The target is an ABC transporter.

Target sequence, possibly a single domain of the protein: MSIALRDARVRYGPLEALHGVSLVAPGPGLTVLLGRNGSGRTTTLRALAGAVPLSAGALVWDGVDVTRLPAFERARRGLCLVPERRAVFGSLTVRENLELGAADLPAALEAYPQLAPLLARRAGTLSGGEQRVLALARALSARPRVVLVDEPAQGMSPPVAARTYALLGALDACVVIAEQRLPPGLRERAGRTTYVHELRRGAVVFSGEAAETTVRSGGPPGSSGGPPGCGPSGPGVDRTGRGPRHGRRPWPSG

Starting nanobody, numbered sequentially rather than by an antibody scheme: EVQLVESGGGVVQPGGSLRLSCAASGFTIEYYDMYWYRQAAGIERELIATITSYGIIDYVDSVKGRFTISRDNSENTMYLQMNSLRAEDTGLYYCARPSVLNKGKIYWGQGTLVTVSS

Computed backbone of the complex, before any changes:
């Protein structure tokens, strides 16, 4: 199981944000996109999710070219994007958020027990960190095949962040997270390999195992943004799809 | 952290009754399927009673009609009322909650011993 980009280019009007990005995220397993703000991490996640189209190149999921597959069809086939912003239905309660679509309330509460006393609260009244926890709980509970998370621990206390990385690393799915720094404990994990693609100015400059990277291990997470992805995939999401395949490529200028 | 603590075991004569308790912490019992298992000496653990998050109850045939599973969500506690006890009911009784996220993992209590003897 894997999802991959092959020489992927993405344009926002005249500006090219990805300059021939090639990378593979194998699954089950954890892949980290490392880079500063503006390096192309968020755009890469959005391209994988179908939230932005490729201007060139291809997207391969479980050996199948899905470059032109719409975002809602990728979501129906088990792909979930957890963006930085607007990742929850603010007018609904926490319980309602955790009961929509493929989300599963017991699984969400197993992931983040602190949500149990908040179930009756409207999601829009939660703090930013609490909304982040809710968004992740929703995504993890849906048992996706591919999970794309932009800065997963933003706004979280260190214990909640550590739990989040443990949950993502243990998930039976292809997991891709975007980070500025390698999160603590992910460089060397017992029995598990963490894969890394370092991005710089819209291009891949390193691909390999986390133990081989020279990027400093993480401090507090930064911020990023994007449209909503998983969970709002709608009712009746069917298991579908075979995964695409991939390559590794350097970034554009850096 | 998920914890399950059983209590209420003891020594009882055949035909007697015991009420077992399973106090849960680290999660809200209401939202999970919960199970009672027992283990006699030299035998693998045996599932004997189930209560789902929706209140659906099931028993293995050997205890049906004699044992009653229930829970009190306000106390976050599950119970097993055991009536008409027999010598073959002797064993270590465990409450359990299978992990919903981590397939194959089961959260176990330490067990409470029930001895049925004259």
């Amino acid at each position: 199981m894997s999802i991959a980009l092959r020489d992927a280019r993405v344009r926002y009007g005249p500006l090219e944000a990805l300059h021939g990005v090639s990378l593979v995220a194998p699954g089950p397993g954890l892949t980290v996109l490392l880079g500063r703000n503006g390096s192309g991490r968020t755009t890469t996640l959005r391209a994988l999710a179908g939230a932005v189209p490729l201007s060139a190149g291809a997207l391969v999921w479980d050996g199948v070219d899905v470059t032109r597959l719409p975002a809602f069809e990728r979501a129906r086939r088990g792909l979930c994007l957890v963006p930085e912003r607007r990742a929850v239905f603010g007018s609904l309660t926490v319980r309602e958020n955790l009961e929509l679509g493929a989300a599963d309330l017991p699984a969400a509460l197993e992931a983040y027990p602190q949500l149990a006393p908040l179930l009756a609260r409207r999601a829009g009244t939660l703090s930013g960190g609490e909304q982040r926890v809710l968004a992740l709980a929703r995504a993890l509970s849906a048992r996706p095949r591919v999970v794309l998370v932009d800065e997963p621990a933003q706004g979280m206390s260190p214990p909640v962040a550590a739990r989040t990385y443990a949950l993502l690393g243990a998930l039976d799915a292809c997991v891709v997270i975007a980070e500025q720094r390698l999160p603590p404990g992910l460089r060397e994990r017992a029995g598990r390999t963490t894969y890394v693609h370092e991005l710089r100015r819209g291009a891949v400059v390193f691909s390999g195992e986390a133990a081989e990277t020279t990027v400093r291990s993480g401090g507090p997470p930064g911020s990023s943004g994007g449209p909503p992805g998983c969970g709002p995939s709608g009712p009746g999401v069917d298991r579908t799809g075979r995964g695409p395949r991939h390559g590794r490529r350097p970034w554009p200028s850096g | 952290e998920v914890q399950l603590v059983e209590s209420g075991g003891g020594v009882v004569q055949p035909g007697g009754s015991l009420r077992l308790s399973c106090a849960a912490s680290g999660f809200t019992i209401e939202y999970y399927d919960m199970y009672w298992y027992r283990q006699a000496a030299g035998i693998e653990r045996e599932l004997i009673a189930t209560i789902t998050s929706y209140g659906i109850i099931d028993y293995v045939d050997s205890v049906k009609g004699r044992f009653t599973i229930s829970r009190d969500n306000s106390e976050n506690t599950m119970y097993l009322q055991m009536n008409s006890l027999r010598a073959e009911d002797t064993g270590l009784y465990y409450c359990a909650r299978p992990s919903v996220l981590n397939k194959g993992k089961i959260y176990w209590g330490q067990g409470t011993l029930v001895t049925v003897s004259s």

All structures and binding effects here are computed predictions, so experiments might show something different.

Introducing Val100Arg into the binder's CDR3 is predicted to lower binding to the target. Val100 rests against target Ala107, while its backbone hydrogen-bonds to target Glu110 and Arg143. The arginine variant cannot be placed reliably, so it is only an inference that a long, charged side chain fits this spot poorly.

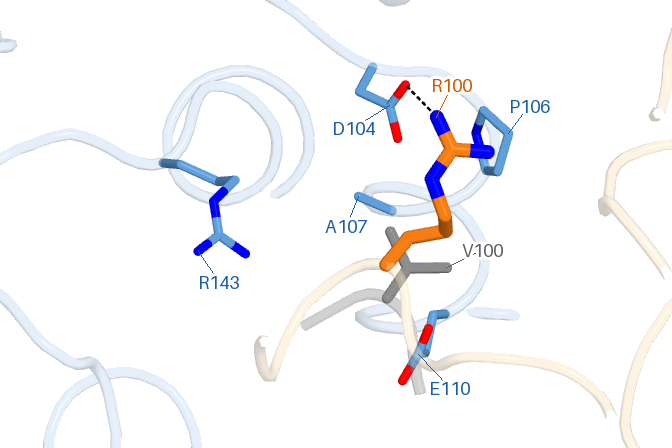
Val100Arg is shown with the old side chain in gray, the new one in orange, and target Asp104, Pro106, Ala107, Glu110 and Arg143 in blue. The close-ups each come from a single predicted structure, whose polar contacts are dashed; the text goes by what most predictions agree on, which may be fewer bonds.

Ser99Thr yields a binder expected to grip the target less firmly than the parent sequence, meaning the best design so far. Ser99, in CDR3, hydrogen-bonds to target Glu110. Threonine keeps the hydroxyl but adds a methyl group that may crowd this bond, although there is no dependable structure of the variant to check.

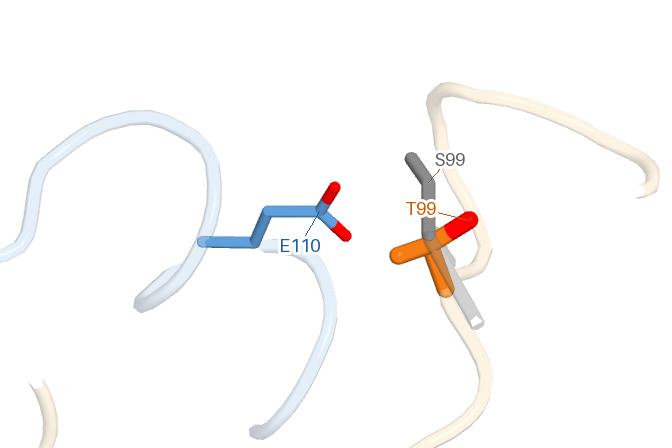
Ser99Thr is shown beside target Glu110.

As far as predicted binding goes, Thr28Met is neutral. Thr28, in CDR1, only grazes target Ala116, whereas the longer methionine lies against it and the binder shifts. The added contact brings no clear benefit, so the parent sequence keeps threonine.

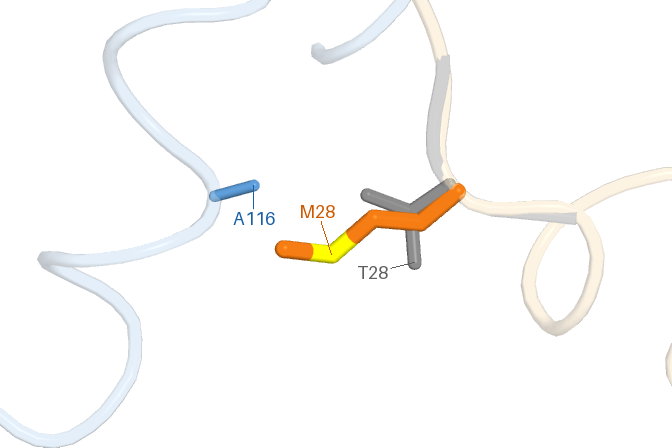
Thr28Met is shown near target Ala116, with the old binder laid onto the new pose.

I'd call Tyr31Glu a loser for predicted binding. This CDR1 tyrosine hydrogen-bonds to target Arg95 and nestles against target Leu105, Leu109 and Leu119. Glutamate could in principle pair with the arginine, but it puts a charge in place of a ring that suits the leucines. That probably explains the loss, though the variant's placement is uncertain.

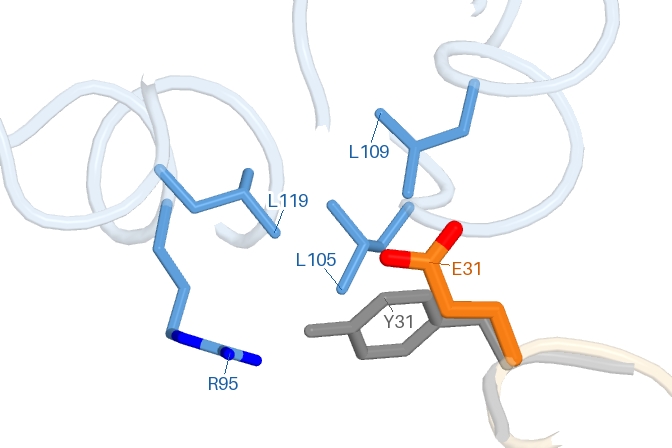
Tyr31Glu is laid onto the earlier design's pose, beside target Arg95, Leu105, Leu109 and Leu119.

The Asn102Phe variant is a keeper, predicted to bind the target better. Asn102, in CDR3, merely brushes target Glu110, but phenylalanine reaches a hydrophobic patch formed by target Leu167, Ala170 and Leu171. As the binder resettles, its Val100 gains contact with Glu110, and its Leu101 trades target Ala107 for Leu171. Covering the patch is the likely source of the gain, and this variant becomes the parent sequence.

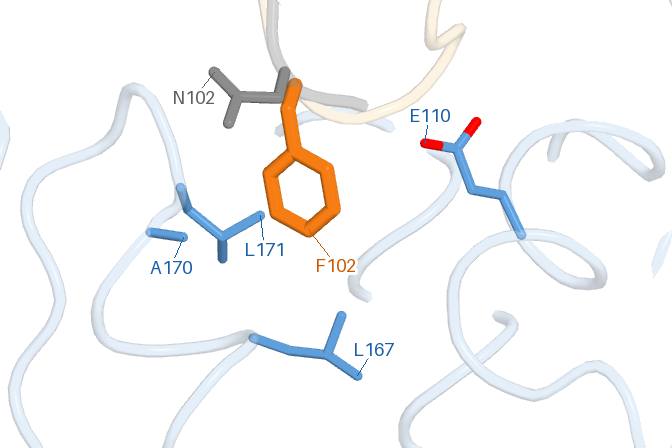
Asn102Phe is shown with target Glu110, Leu167, Ala170 and Leu171, with the old binder laid onto the new pose.

With Val100Leu, interaction with the target is expected to be disfavoured. Leucine preserves the backbone hydrogen bonds at this position and still meets target Pro106 and Ala107, but no longer leans on Glu110. The binder moves, and its Leu101 regains target Ala107 while losing Leu171 and a backbone hydrogen bond to Glu110. Even a modestly larger side chain seems to unsettle the loop, so valine stays.

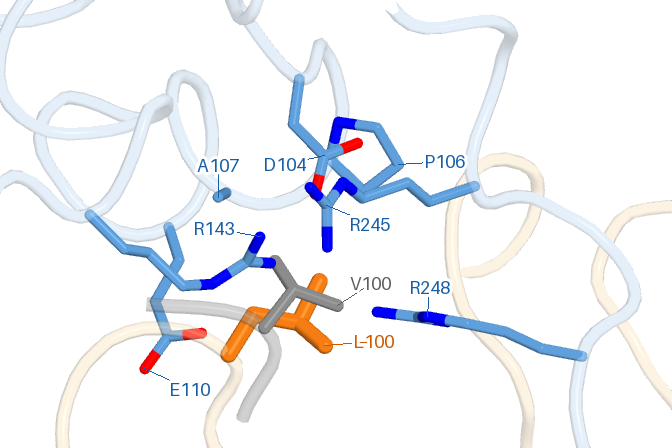
Val100Leu is shown among target Asp104, Pro106, Ala107, Glu110, Arg143, Arg245 and Arg248.

Introducing Ser53Arg is predicted to raise binding. Ser53, in CDR2, has no lasting contact with the target, whereas arginine lies against target Pro106 in a shifted pose. Its long side chain plausibly spans a gap that serine cannot. Arg53 joins Phe102 in the parent sequence.

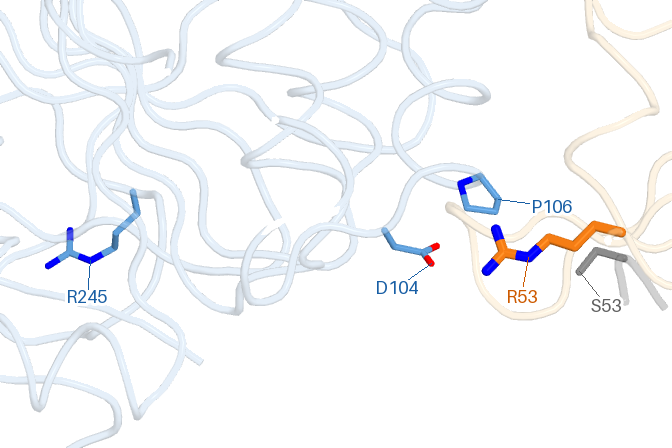
Ser53Arg is shown with target Asp104, Pro106 and Arg245.

Arg53Tyr yields a binder modelled to hold the target less firmly than the parent sequence does. Both side chains sit against target Pro106, so the contacts do not explain the difference. Arginine's charge or flexibility may matter, and it is retained.

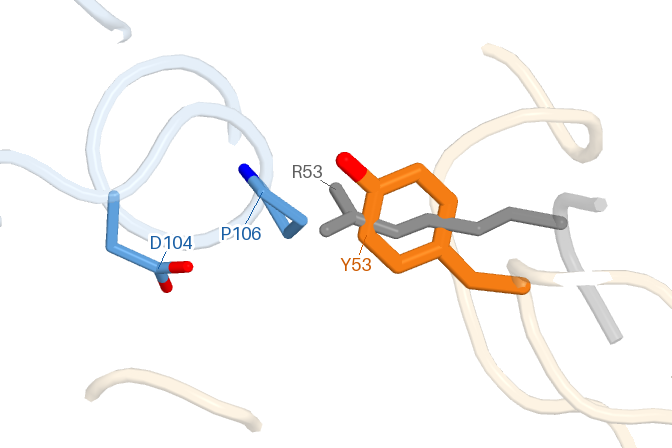
Arg53Tyr is shown beside target Asp104 and Pro106.

For computed binding to the target, Lys103Pro is neutral. Neither residue makes a persistent target contact from this CDR3 position, and the loop apparently tolerates proline's restricted backbone. The parent sequence keeps lysine.

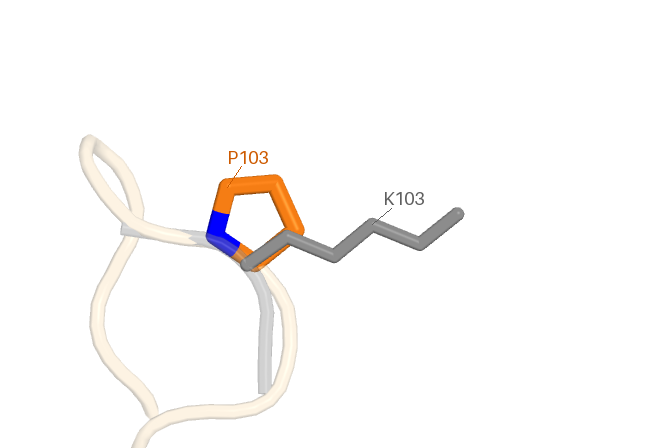
Lys103Pro is shown with no target residue close enough to be drawn.

I'd count Tyr107Lys as a loss for predicted binding. Tyr107, in CDR3, both touches target Glu110 and hydrogen-bonds to it. Lysine might seem a natural partner for glutamate, yet it forms no stable contact, and binder Val100 also stops pressing against Glu110. The ring probably positions a hydrogen-bond donor in a way that a flexible chain cannot, and tyrosine stays.

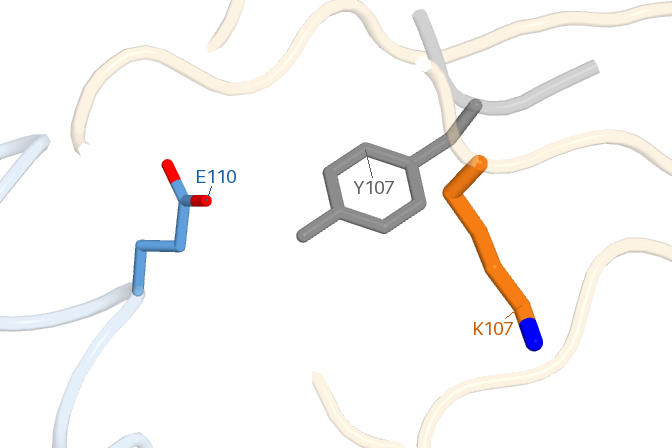
Tyr107Lys is shown beside target Glu110.

The Phe102His variant is one to drop, as it is expected to bind worse. In the current parent sequence, Phe102 covers target Leu167 and Ala170, while histidine only skims target Glu110 and Ala170. A smaller, more polar ring appears to be a poor match for the hydrophobic patch.

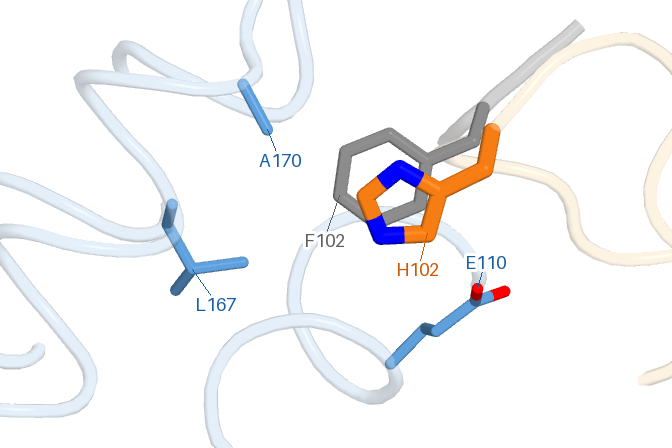
Phe102His is shown with target Glu110, Leu167 and Ala170.

Under the Phe102Asn replacement, the modelled interaction is disfavoured. Restoring asparagine gives up target Leu167 and Ala170 for a glancing touch on Glu110. Binder Leu101 picks up target Ala107, but binder Val100 loses its packing against Glu110 and Tyr107 its hydrogen bond to that residue. Phenylalanine thus remains preferable with Arg53 present, and is kept.

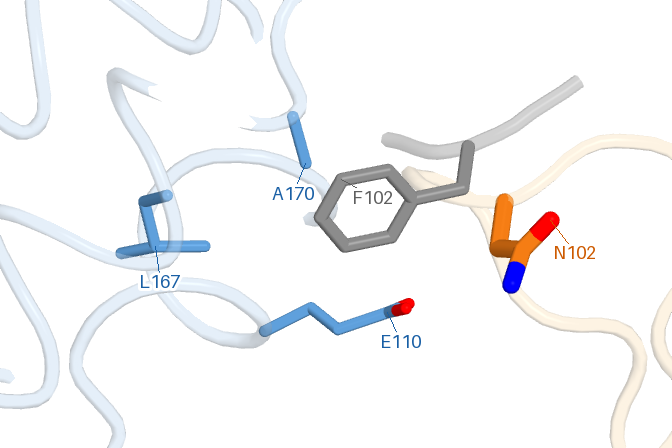
Phe102Asn is shown with target Glu110, Leu167 and Ala170.

Introducing Tyr32Phe is predicted to strengthen binding. Tyr32, in CDR1, contacts target Pro106 and hydrogen-bonds to the backbone of Pro106 and Glu110. Removing the hydroxyl sacrifices those bonds, but the binder shifts and the ring settles against target Pro106, Leu109 and Glu110. Broader packing seems to outweigh the lost polar contacts, and Phe32 enters the parent sequence.

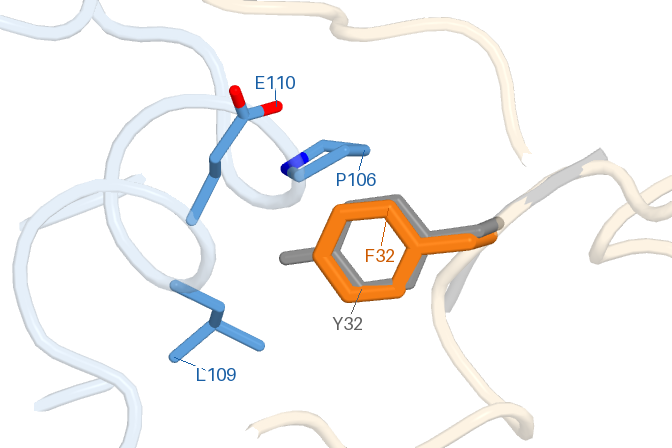
Tyr32Phe is shown against target Pro106, Leu109 and Glu110.

Phe32Ile yields a binder computed to grip the target far less firmly than the parent sequence. Isoleucine keeps target Pro106 but loses Leu109 and Glu110, and renewed packing between binder Val100 and Glu110 does not compensate. Hydrophobicity alone appears insufficient without the reach and flat face of a ring, so phenylalanine stays.

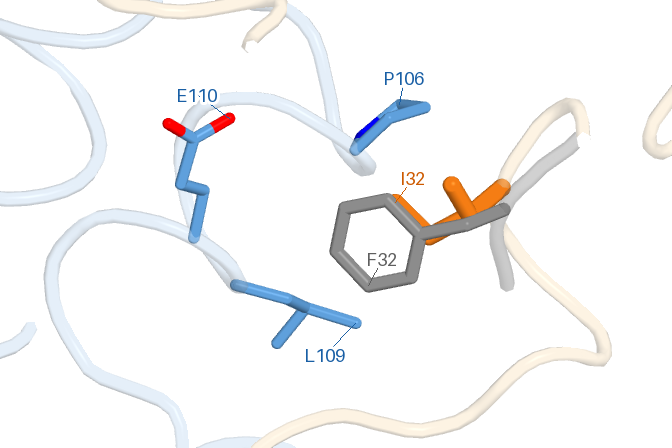
Phe32Ile is shown against target Pro106, Leu109 and Glu110.

As far as predicted binding goes, Arg53Asp is detrimental. The binder repositions, and aspartate forms a salt bridge with target Arg245 in place of arginine's contact with Pro106. Pairing charges costs them some favourable contact with water, so the bridge may return too little to cover what is lost. Arginine is retained.

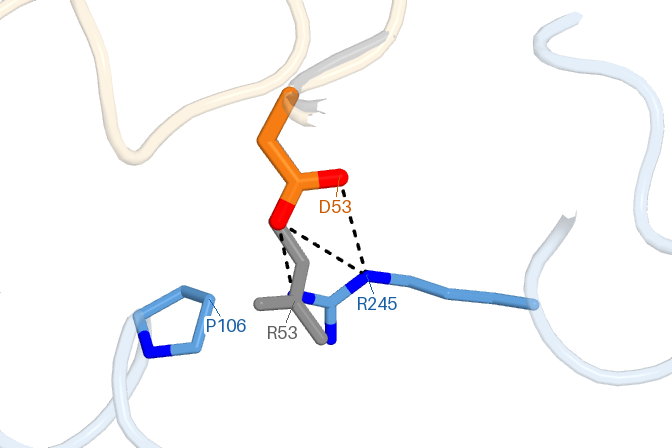
Arg53Asp is shown with target Pro106 and Arg245, with the old binder laid onto the new pose.

The best design overall is Tyr32Phe/Ser53Arg/Asn102Phe. It is predicted to bind far better than the starting nanobody, and its interface is modelled with moderate confidence.

Final sequence: EVQLVESGGGVVQPGGSLRLSCAASGFTIEYFDMYWYRQAAGIERELIATITRYGIIDYVDSVKGRFTISRDNSENTMYLQMNSLRAEDTGLYYCARPSVLFKGKIYWGQGTLVTVSS

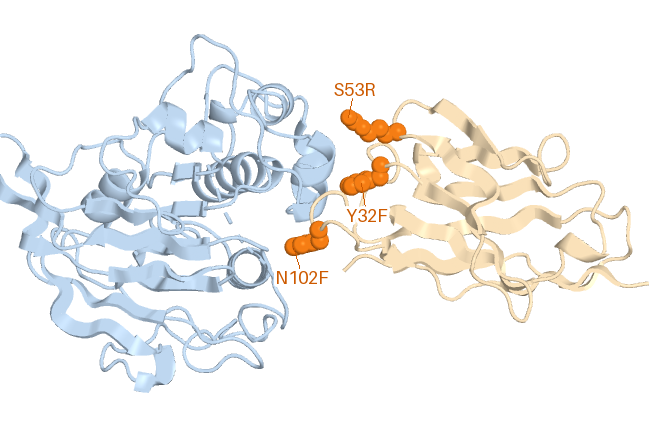
The whole final complex is shown with the target in pale blue, the binder in pale orange, and the side chains that differ from the start as orange spheres.

The predictions favour a binder that surrounds target Glu110 with polar partners from CDR3. Arg97 supplies a salt bridge, while Ser99, Tyr107 and the backbones of Val100 and Leu101 supply hydrogen bonds. Among the residues tried, this arrangement does best with a small serine at 99, a compact valine at 100 and tyrosine at 107. Arg97 and Leu101 are never replaced, so their importance is inferred from contacts alone.

Around that centre, the predictions favour aromatic rings on the target's nonpolar surfaces: binder Tyr31 on Leu109 and Leu119, binder Phe32 on Pro106 and Leu109, and binder Phe102 on Leu167, Ala170 and Leu171. At binder position 53, beside target Pro106, arginine is preferred to serine, tyrosine and aspartate. Positions 28 and 103 appear indifferent to the replacements tried.

The changes to avoid in the binder, as modelled, are extra bulk at 99 or 100, a charged chain in place of tyrosine at 31 or 107, a smaller polar residue at 102, and especially loss of the ring at 32.